Replacements in an antibody Fv modelled against a Roseateles glutaredoxin

A tyrosine stands between the two cysteines of this glutaredoxin's Cys-Tyr-Phe-Cys motif, and both chains of the antibody described here were modelled against it. The target is a glutaredoxin from Roseateles, a member of a family of small thiol-disulfide oxidoreductases; the sequence shown may be one domain of a longer protein.

Target sequence: MNTFRKTWLPLIVVAALAWGAAWGLRSWQAADQASRLQAAVKPGDIVMLSSTTCYFCAKARSWLNAHAVPHRECFIETDAACLAQFQALQAQGTPTFVVRGRRVVGFDREAILAALEP

Starting antibody Fv, heavy chain (HC) and light chain (LC): VH: EVQLVQSGAEVKKPGASVKVSCKASGYTFTQYFWYWVRQAPGQGLEWIGEIYNYDGDANFNEKFKSRATLTVDTSTSTAYLELSSLRSEDTAVYYCARINLEVYWGQGTLVTVSS VL: DIQMTQSPSSLSASVGDRVTITCKASQNIYGFLAWFQQKPGKAPKGLIRSFNILESGVPSRFSGSGSGTDFTLTISSLQPEDFATYYCQQYYDTPDTFGQGTKVEIK

The predicted pose of the binder on its target:
């Protein structure tokens, strides 16, 4: 057994395990949010007030679709009712979510979950 | 005013890793997501992935998913792209961008992979 | 993945010419299309978002049009500073994808 194996291999193994654990925690948290949203959300609960100029809106849509979270999306540029709701909520940017009538700024999944509470 | 400054050019051997940094100046760091593309010499733009700096959510082009890591250090307003198992085909200029209502680009970082 | 096909790959035109560049998506992208300009040795610069919305500071000779899968960038009167490569990008769905680029050369 060489000196490298006794001095450096344990440190390398610990570093690799720490990286793997951090990655696993992030993956578990994302899956947990998706599962909680899937369990809590009913049709009509989530409306995304969106814009075609908004790159972040596109990413939110992709996430919601990938995890099969029910939602509707409307575009403030082409839907007068969507624009009226956006203005009535005094929203300052897109995406803005309406979750059971409550406004959520941005794609904040924990805030969306909180807004689903009775 | 947001400005993005990237780390300097790198020369690497095949099989090595590279970590490119992108430092933003300004308070908008936590309100945007970071966007990474690359451009091989004489070629077009290729999307690598993105990271939302507030919660660390990241999306990757499947081509890079097994080799790319995106991280953000909020204390220094700096985003990082790490690409492992480098091949000669990874020789490119790597760009970061910050995206919200506007798009701001870094100056680019040339990474050269050669034997 | 949504594939973006630009045409032509390159073109040469004289100052004052009207130039059109087309971009075709492999599926409906609902206007989630951007155009970028890139000059040699420089980072890309945003020209247009939402297929037809000019970015701040972009000259009015640039315009975008199209719908669904077919989009066009038009330069109404080509100027010497418009020598560059132009890219379209869809940002409707992940992964984001770019057209292969169109190099515009001025005679």

All structures and all outcomes reported below, whether gains, losses or neutral effects, are computational estimates; none was measured. Residues are numbered sequentially along each chain, not by an antibody scheme. Unprefixed residues belong to the target, except that a paragraph drops the prefix for the antibody residue being replaced.

In the starting model, Tyr55 was contacted by HC Phe33 and HC Ile99 and by LC Arg49, LC Gln89 and LC Tyr91. Its neighbour Phe56 lay against HC Phe33 and HC Tyr52. Around this aromatic pair the surface was basic: Lys59 formed salt bridges with HC Glu50 and LC Asp96, and Arg109 with HC Asp55 and HC Asp57. On the light-chain side, LC Phe32 covered Thr52, Ala58, Arg61 and Phe75. Each variant below was compared with the working design, meaning the best one reached by that point.

1. The first variant carried LC Y91R, in CDR-L3. Tyr91 lay against Thr52 and Tyr55, and its side chain hydrogen-bonded to the backbone of Thr52. The modelled interface deteriorated sharply, and the starting antibody remained the working design. No reliable placement was obtained for Arg91, so its contacts are unknown. Loss of the aromatic ring beside Tyr55 is a plausible cause.

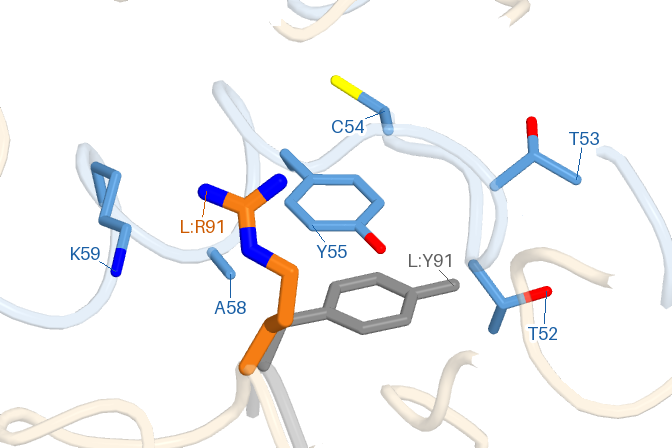
Close-up of LC Y91R laid onto the earlier design's pose, with the old side chain in gray, the new one in orange and target residues, including Thr52, Tyr55 and Lys59, in blue. Here and below, any dashes link polar atoms that lie close in one sampled model; the text counts only contacts that most of the models share.

2. In CDR-H3, HC N100S replaced an asparagine that had no steady contact with the target. The variant scored below the working design, which was kept. The model did not settle on a dependable position for Ser100. Since Asn100 had touched nothing consistently, the contacts do not explain the loss.

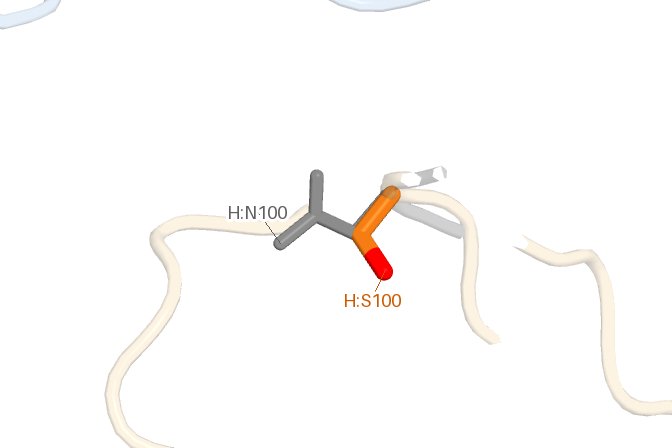
Close-up of HC N100S laid onto the earlier design's pose; no target residue is close enough to be drawn.

3. LC Y92K changed the next residue along CDR-L3. Tyr92 lay against Arg61 and also hydrogen-bonded to it through its own backbone. Predicted binding was weaker with the replacement, and the working design stood. The position of Lys92 could not be modelled with confidence. Lysine brings a positive charge towards Arg61, so repulsion may have contributed, along with loss of the ring.

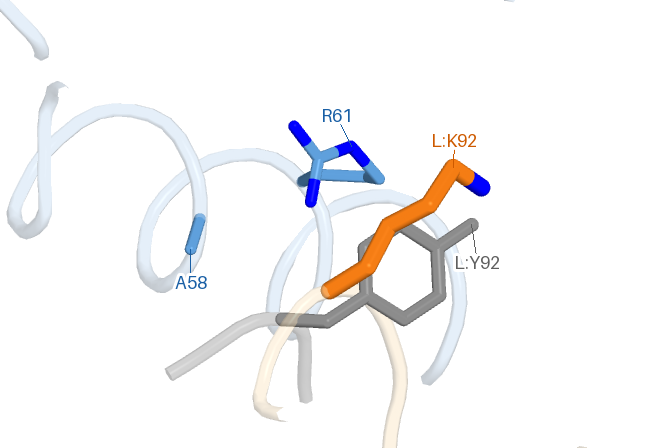
Close-up of LC Y92K, with target residues Ala58 and Arg61 drawn.

4. LC F32N, in CDR-L1, replaced a phenylalanine that rested on Thr52, Ala58, Arg61 and Phe75. The modelled interface deteriorated, and the variant was not carried forward. Asn32 had no trustworthy placement. The likely reason is that a small polar side chain cannot replace the hydrophobic surface that phenylalanine offered to Ala58 and Phe75.

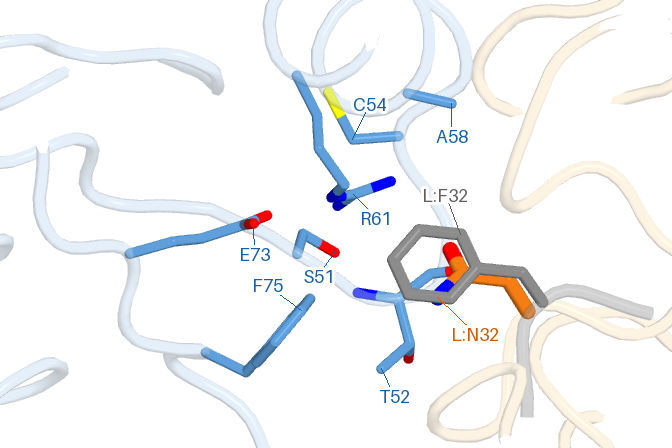
Close-up of LC F32N, with target residues including Thr52, Ala58, Arg61 and Phe75 drawn.

5. LC Q89N shortened a CDR-L3 side chain while keeping its amide. Gln89 had hydrogen-bonded to Tyr55. The variant scored level with the working design, which was retained. Asn89 made no steady contact with the target, while HC Phe33 gained one with Lys59. The shorter side chain probably fell out of reach of Tyr55, and the level score suggests that this hydrogen bond contributed little.

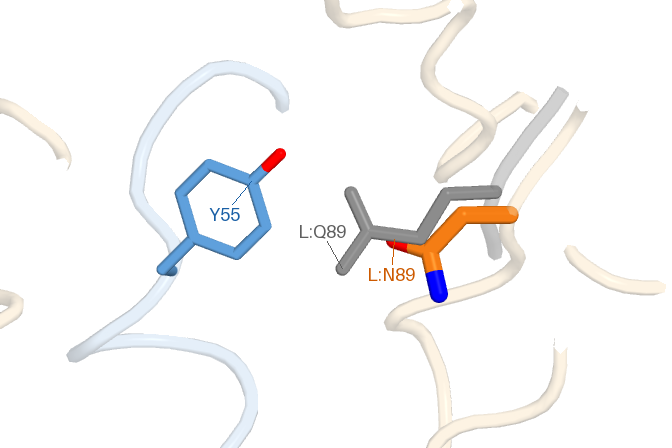
Close-up of LC Q89N, with target residue Tyr55 drawn.

6. HC A58E placed an acidic side chain in CDR-H2, where Ala58 had only brushed Arg26. Predicted binding was essentially unchanged, and the working design stayed in place. Glu58 made no lasting contact, although HC Phe33 again reached Lys59. An acid near an arginine might be expected to form a salt bridge, but none appeared in the model, which fits the flat result.

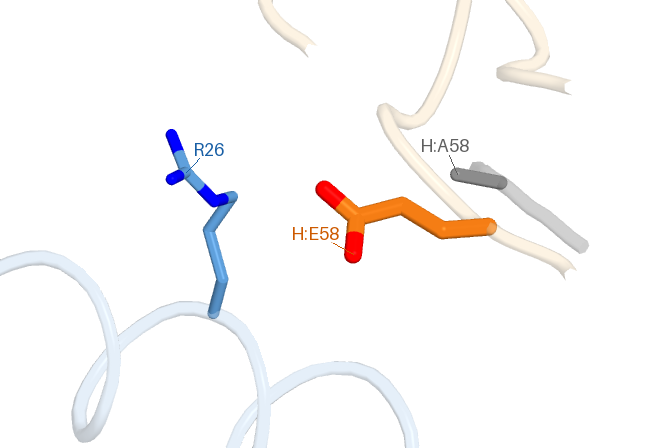
Close-up of HC A58E, with target residue Arg26 drawn.

7. HC Y52F removed only a hydroxyl from a CDR-H2 residue lying against Phe56. The variant neither gained nor lost appreciably, so the working design was kept. Phe52 still lay against Phe56. The pose shifted, however, and the light chain lost contacts from LC Arg49 and LC Gln89 to Tyr55 and from LC Ser50 to Thr52. The retained ring contact suggests that the hydroxyl of Tyr52 was dispensable.

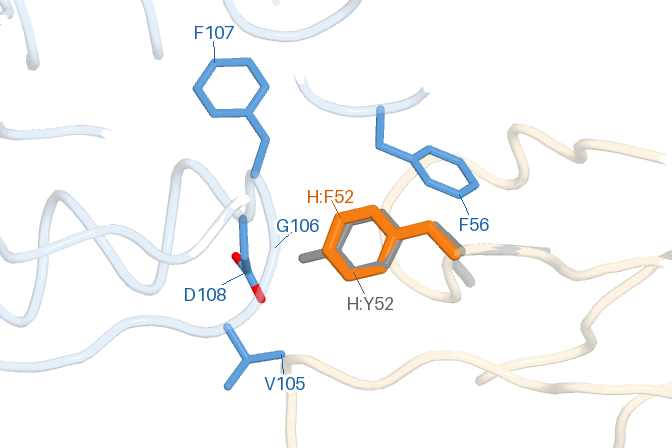
Close-up of HC Y52F, the old binder laid onto the new pose, with target residues including Phe56, Phe107 and Asp108 drawn.

8. HC A58Y returned to the CDR-H2 alanine that brushed Arg26, this time with a large aromatic side chain. The variant scored below the working design and was set aside. Tyr58 could not be placed with confidence. Its bulk may have been hard to accommodate, although glutamate, itself larger than alanine, had been tolerated there.

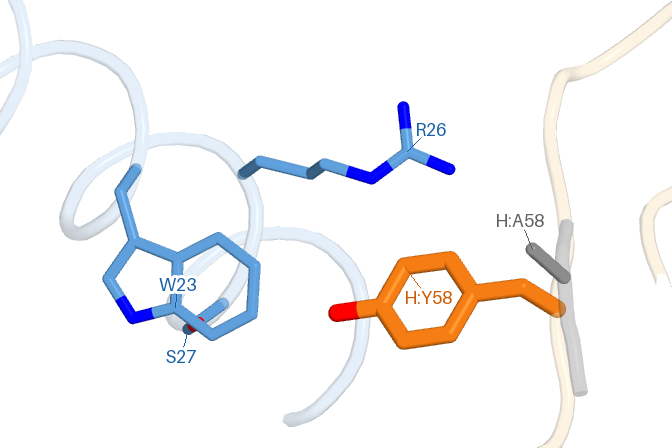
Close-up of HC A58Y, with target residues Trp23, Arg26 and Ser27 drawn.

9. HC I99Q and HC N100S were made together in CDR-H3. Ile99 lay against Tyr55, and Asn100 had no steady contact. The pair left the modelled interface about as good as before, and the working design did not change. Gln99 kept the contact with Tyr55, and Ser100 only grazed that residue. The pose shifted: HC Phe33 gained Lys59, HC Asp57 hydrogen-bonded to Trp63 and LC Tyr30 reached Phe75, while LC Arg49 lost Tyr55 and LC Ser50 lost Thr52. These exchanges may have offset one another; the two replacements cannot be separated here.

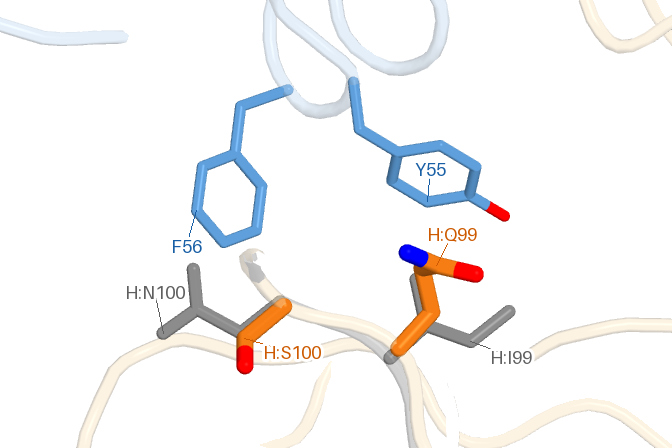
Close-up of HC I99Q and HC N100S, the old binder laid onto the new pose, with target residues Tyr55 and Phe56 drawn.

10. LC Y91A cut the tyrosine that contacted Thr52 and Tyr55 back to a methyl group. Predicted binding was weaker, and the working design was retained. The model gave no dependable position for Ala91. Alanine has neither the ring nor the hydroxyl of tyrosine, and it adds no charge, so the loss seen earlier with arginine need not have come from charge alone.

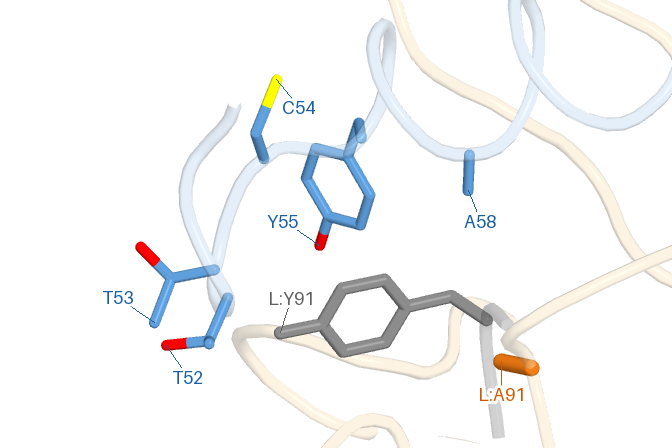
Close-up of LC Y91A, with target residues including Thr52, Tyr55 and Ala58 drawn.

11. HC Y52M was combined with LC S50D. Tyr52 lay against Phe56; Ser50, in CDR-L2, hydrogen-bonded to Thr52 and touched Thr53. The modelled interface deteriorated, and neither replacement was adopted. Neither new side chain had a reliable placement. The loss cannot be assigned to methionine or to aspartate, because they were tested only as a pair.

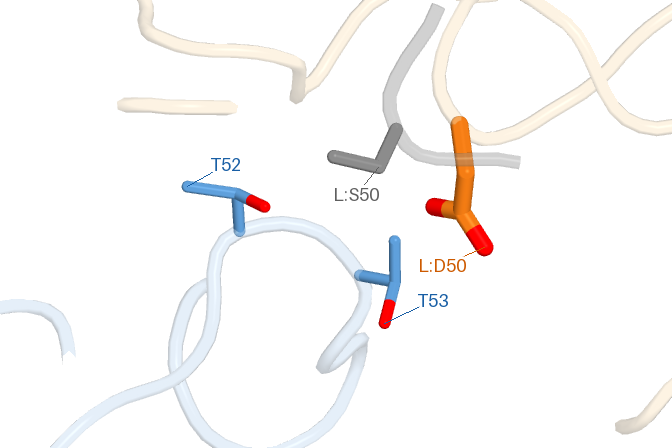
Close-up of LC S50D, with target residues Thr52 and Thr53 drawn.

12. LC Y91S gave the same CDR-L3 position a small side chain that still carries a hydroxyl. Tyr91 had used its side chain to bond to the backbone of Thr52 while lying against Tyr55. The variant scored below the working design, which stood. Ser91 was not confidently placed. Arginine, alanine and serine differ in size and charge, but all lack an aromatic ring, and its loss is the simplest inference that fits all three.

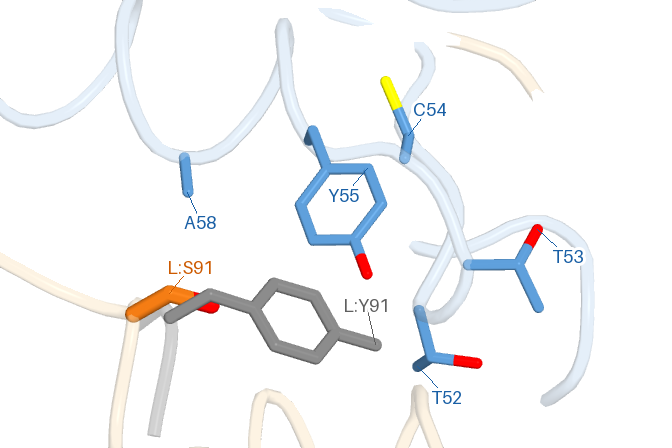
Close-up of LC Y91S, with target residues including Thr52, Tyr55 and Ala58 drawn.

13. HC Y52D and HC V103P were introduced together. Tyr52 lay against Phe56; Val103, in CDR-H3, had no steady contact. Predicted binding was much stronger, and this variant became the working design. Asp52 formed a salt bridge with Arg109, joining HC Asp55 and HC Asp57, which now also lay against that arginine. HC Phe33 gained Lys59, while LC Arg49 lost Tyr55 and LC Ser50 lost Thr52. Extra negative charge around Arg109 is a likely contributor. Pro103 touched nothing steadily, but its share was not isolated.

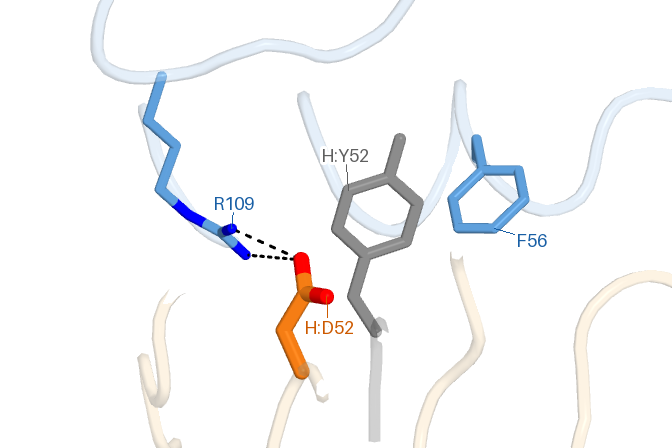
Close-up of HC Y52D, with target residues Phe56 and Arg109 drawn.

14. LC T94Y enlarged a CDR-L3 residue whose backbone hydrogen-bonded to Ser62. The variant scored above the working design and replaced it. Tyr94 kept the backbone hydrogen bond, and its side chain now lay against Ser62 as well. The added contact surface probably accounts for at least part of the gain.

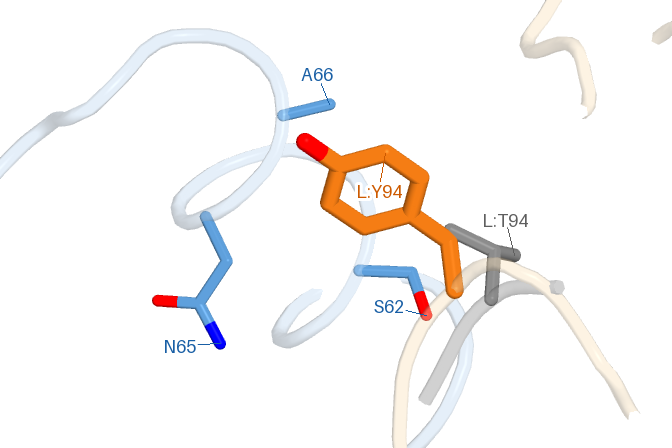
Close-up of LC T94Y, with target residues Ser62, Asn65 and Ala66 drawn.

15. HC I99Q was made on its own, again at the CDR-H3 residue lying against Tyr55. The modelled interface improved, and the variant became the working design. Gln99 contacted Tyr55 just as Ile99 had. The listed contacts therefore show that glutamine was accommodated, but not why it scored higher.

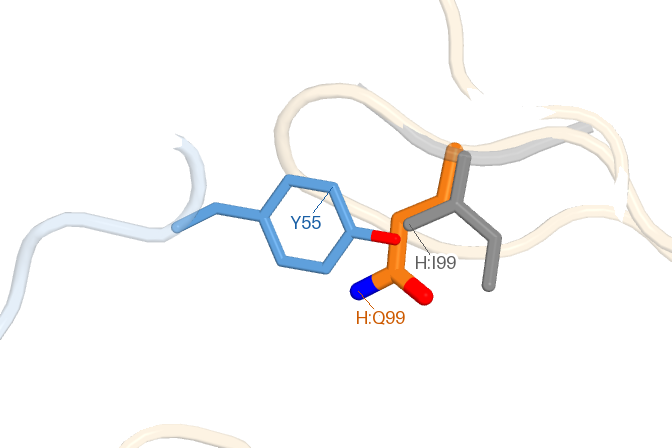
Close-up of HC I99Q, the old binder laid onto the new pose, with target residue Tyr55 drawn.

16. LC I53P and LC D93E were made together. Ile53, in CDR-L2, lay against Thr53; Asp93, in CDR-L3, contacted Asn65 and hydrogen-bonded to it. Predicted binding was far weaker, and the working design was kept. Pro53 had no steady contact, Glu93 only skimmed Ser62 and Asn65, and LC Tyr94 lost its backbone hydrogen bond to Ser62. The lost contacts fit the decline, but the pair leaves open which replacement mattered more.

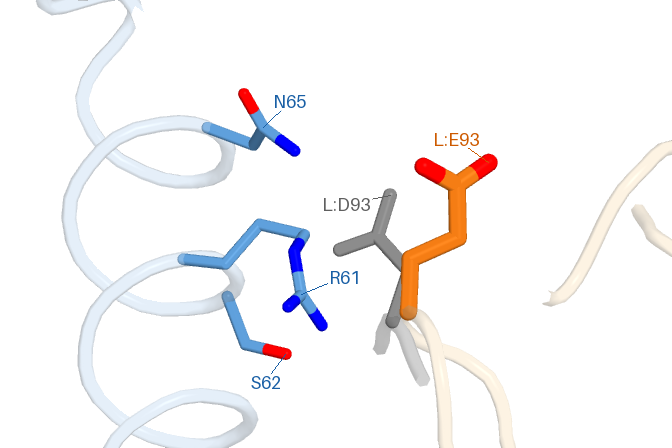
Close-up of LC D93E, with target residues Arg61, Ser62 and Asn65 drawn.

17. HC D55N exchanged an acid for its neutral amide in CDR-H2. Asp55 lay against Arg109 and formed a salt bridge with it. The variant scored far below the working design, which stayed as it was. Asn55 made no steady contact, and the antibody adopted a different pose. Aspartate and asparagine are similar in size, so loss of the negative charge is the likeliest cause.

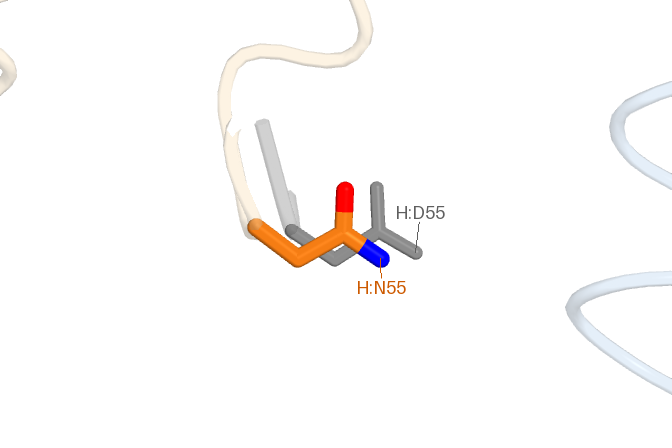
Close-up of HC D55N, the old binder laid onto the new pose; no target residue is close enough to be drawn.

The best design overall was therefore the variant of paragraph 15, which carries HC Y52D, I99Q and V103P with LC T94Y. Its predicted interface is much better than that of the starting antibody.

Final design, heavy and light chains: VH: EVQLVQSGAEVKKPGASVKVSCKASGYTFTQYFWYWVRQAPGQGLEWIGEIDNYDGDANFNEKFKSRATLTVDTSTSTAYLELSSLRSEDTAVYYCARQNLEPYWGQGTLVTVSS VL: DIQMTQSPSSLSASVGDRVTITCKASQNIYGFLAWFQQKPGKAPKGLIRSFNILESGVPSRFSGSGSGTDFTLTISSLQPEDFATYYCQQYYDYPDTFGQGTKVEIK

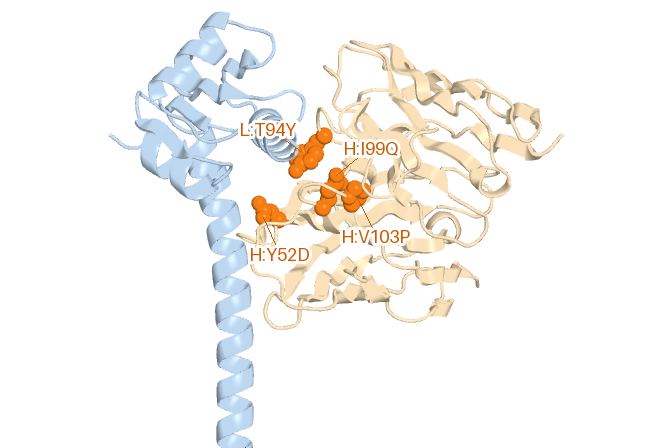
The whole final complex, with the target in pale blue, the binder in pale orange and the side chains that differ from the start shown as orange spheres.

What this target wants from a binder

The predictions favor acidic side chains facing the basic residues. In the final model HC Asp52, HC Asp55 and HC Asp57 surround Arg109, while HC Glu50 and LC Asp96 pair with Lys59. Neutralizing HC Asp55 was very costly. HC Asp52 came with a large gain, though always alongside V103P; phenylalanine at HC 52 was merely neutral.

They also favor aromatic side chains on the light chain. LC Tyr91, beside Tyr55 and Ala58, did not tolerate arginine, alanine or serine. LC Phe32, over Ala58 and Phe75, should stay hydrophobic rather than become asparagine, and LC Tyr92 should not become lysine next to Arg61. A tyrosine at LC 94 adds useful contact with Ser62. HC Phe33, never varied, spans Tyr55, Phe56, Lys59 and Phe107 in the final model and looks worth keeping.

Some positions are more permissive. HC 99 accepts glutamine against Tyr55, LC 89 can be shortened without clear cost, and HC 58 tolerates glutamate but not tyrosine. HC Asn100 is best left alone: serine there was unfavorable by itself and neutral beside I99Q.

Changing LC Ile53 and LC Asp93 together is best avoided, as is pairing HC Y52M with LC S50D, although the harmful member of each pair is unknown. Above all, the predictions advise against removing negative charge near Arg109 or the light chain's aromatic surface near Tyr55. Whether any of these antibodies binds the real protein remains untested.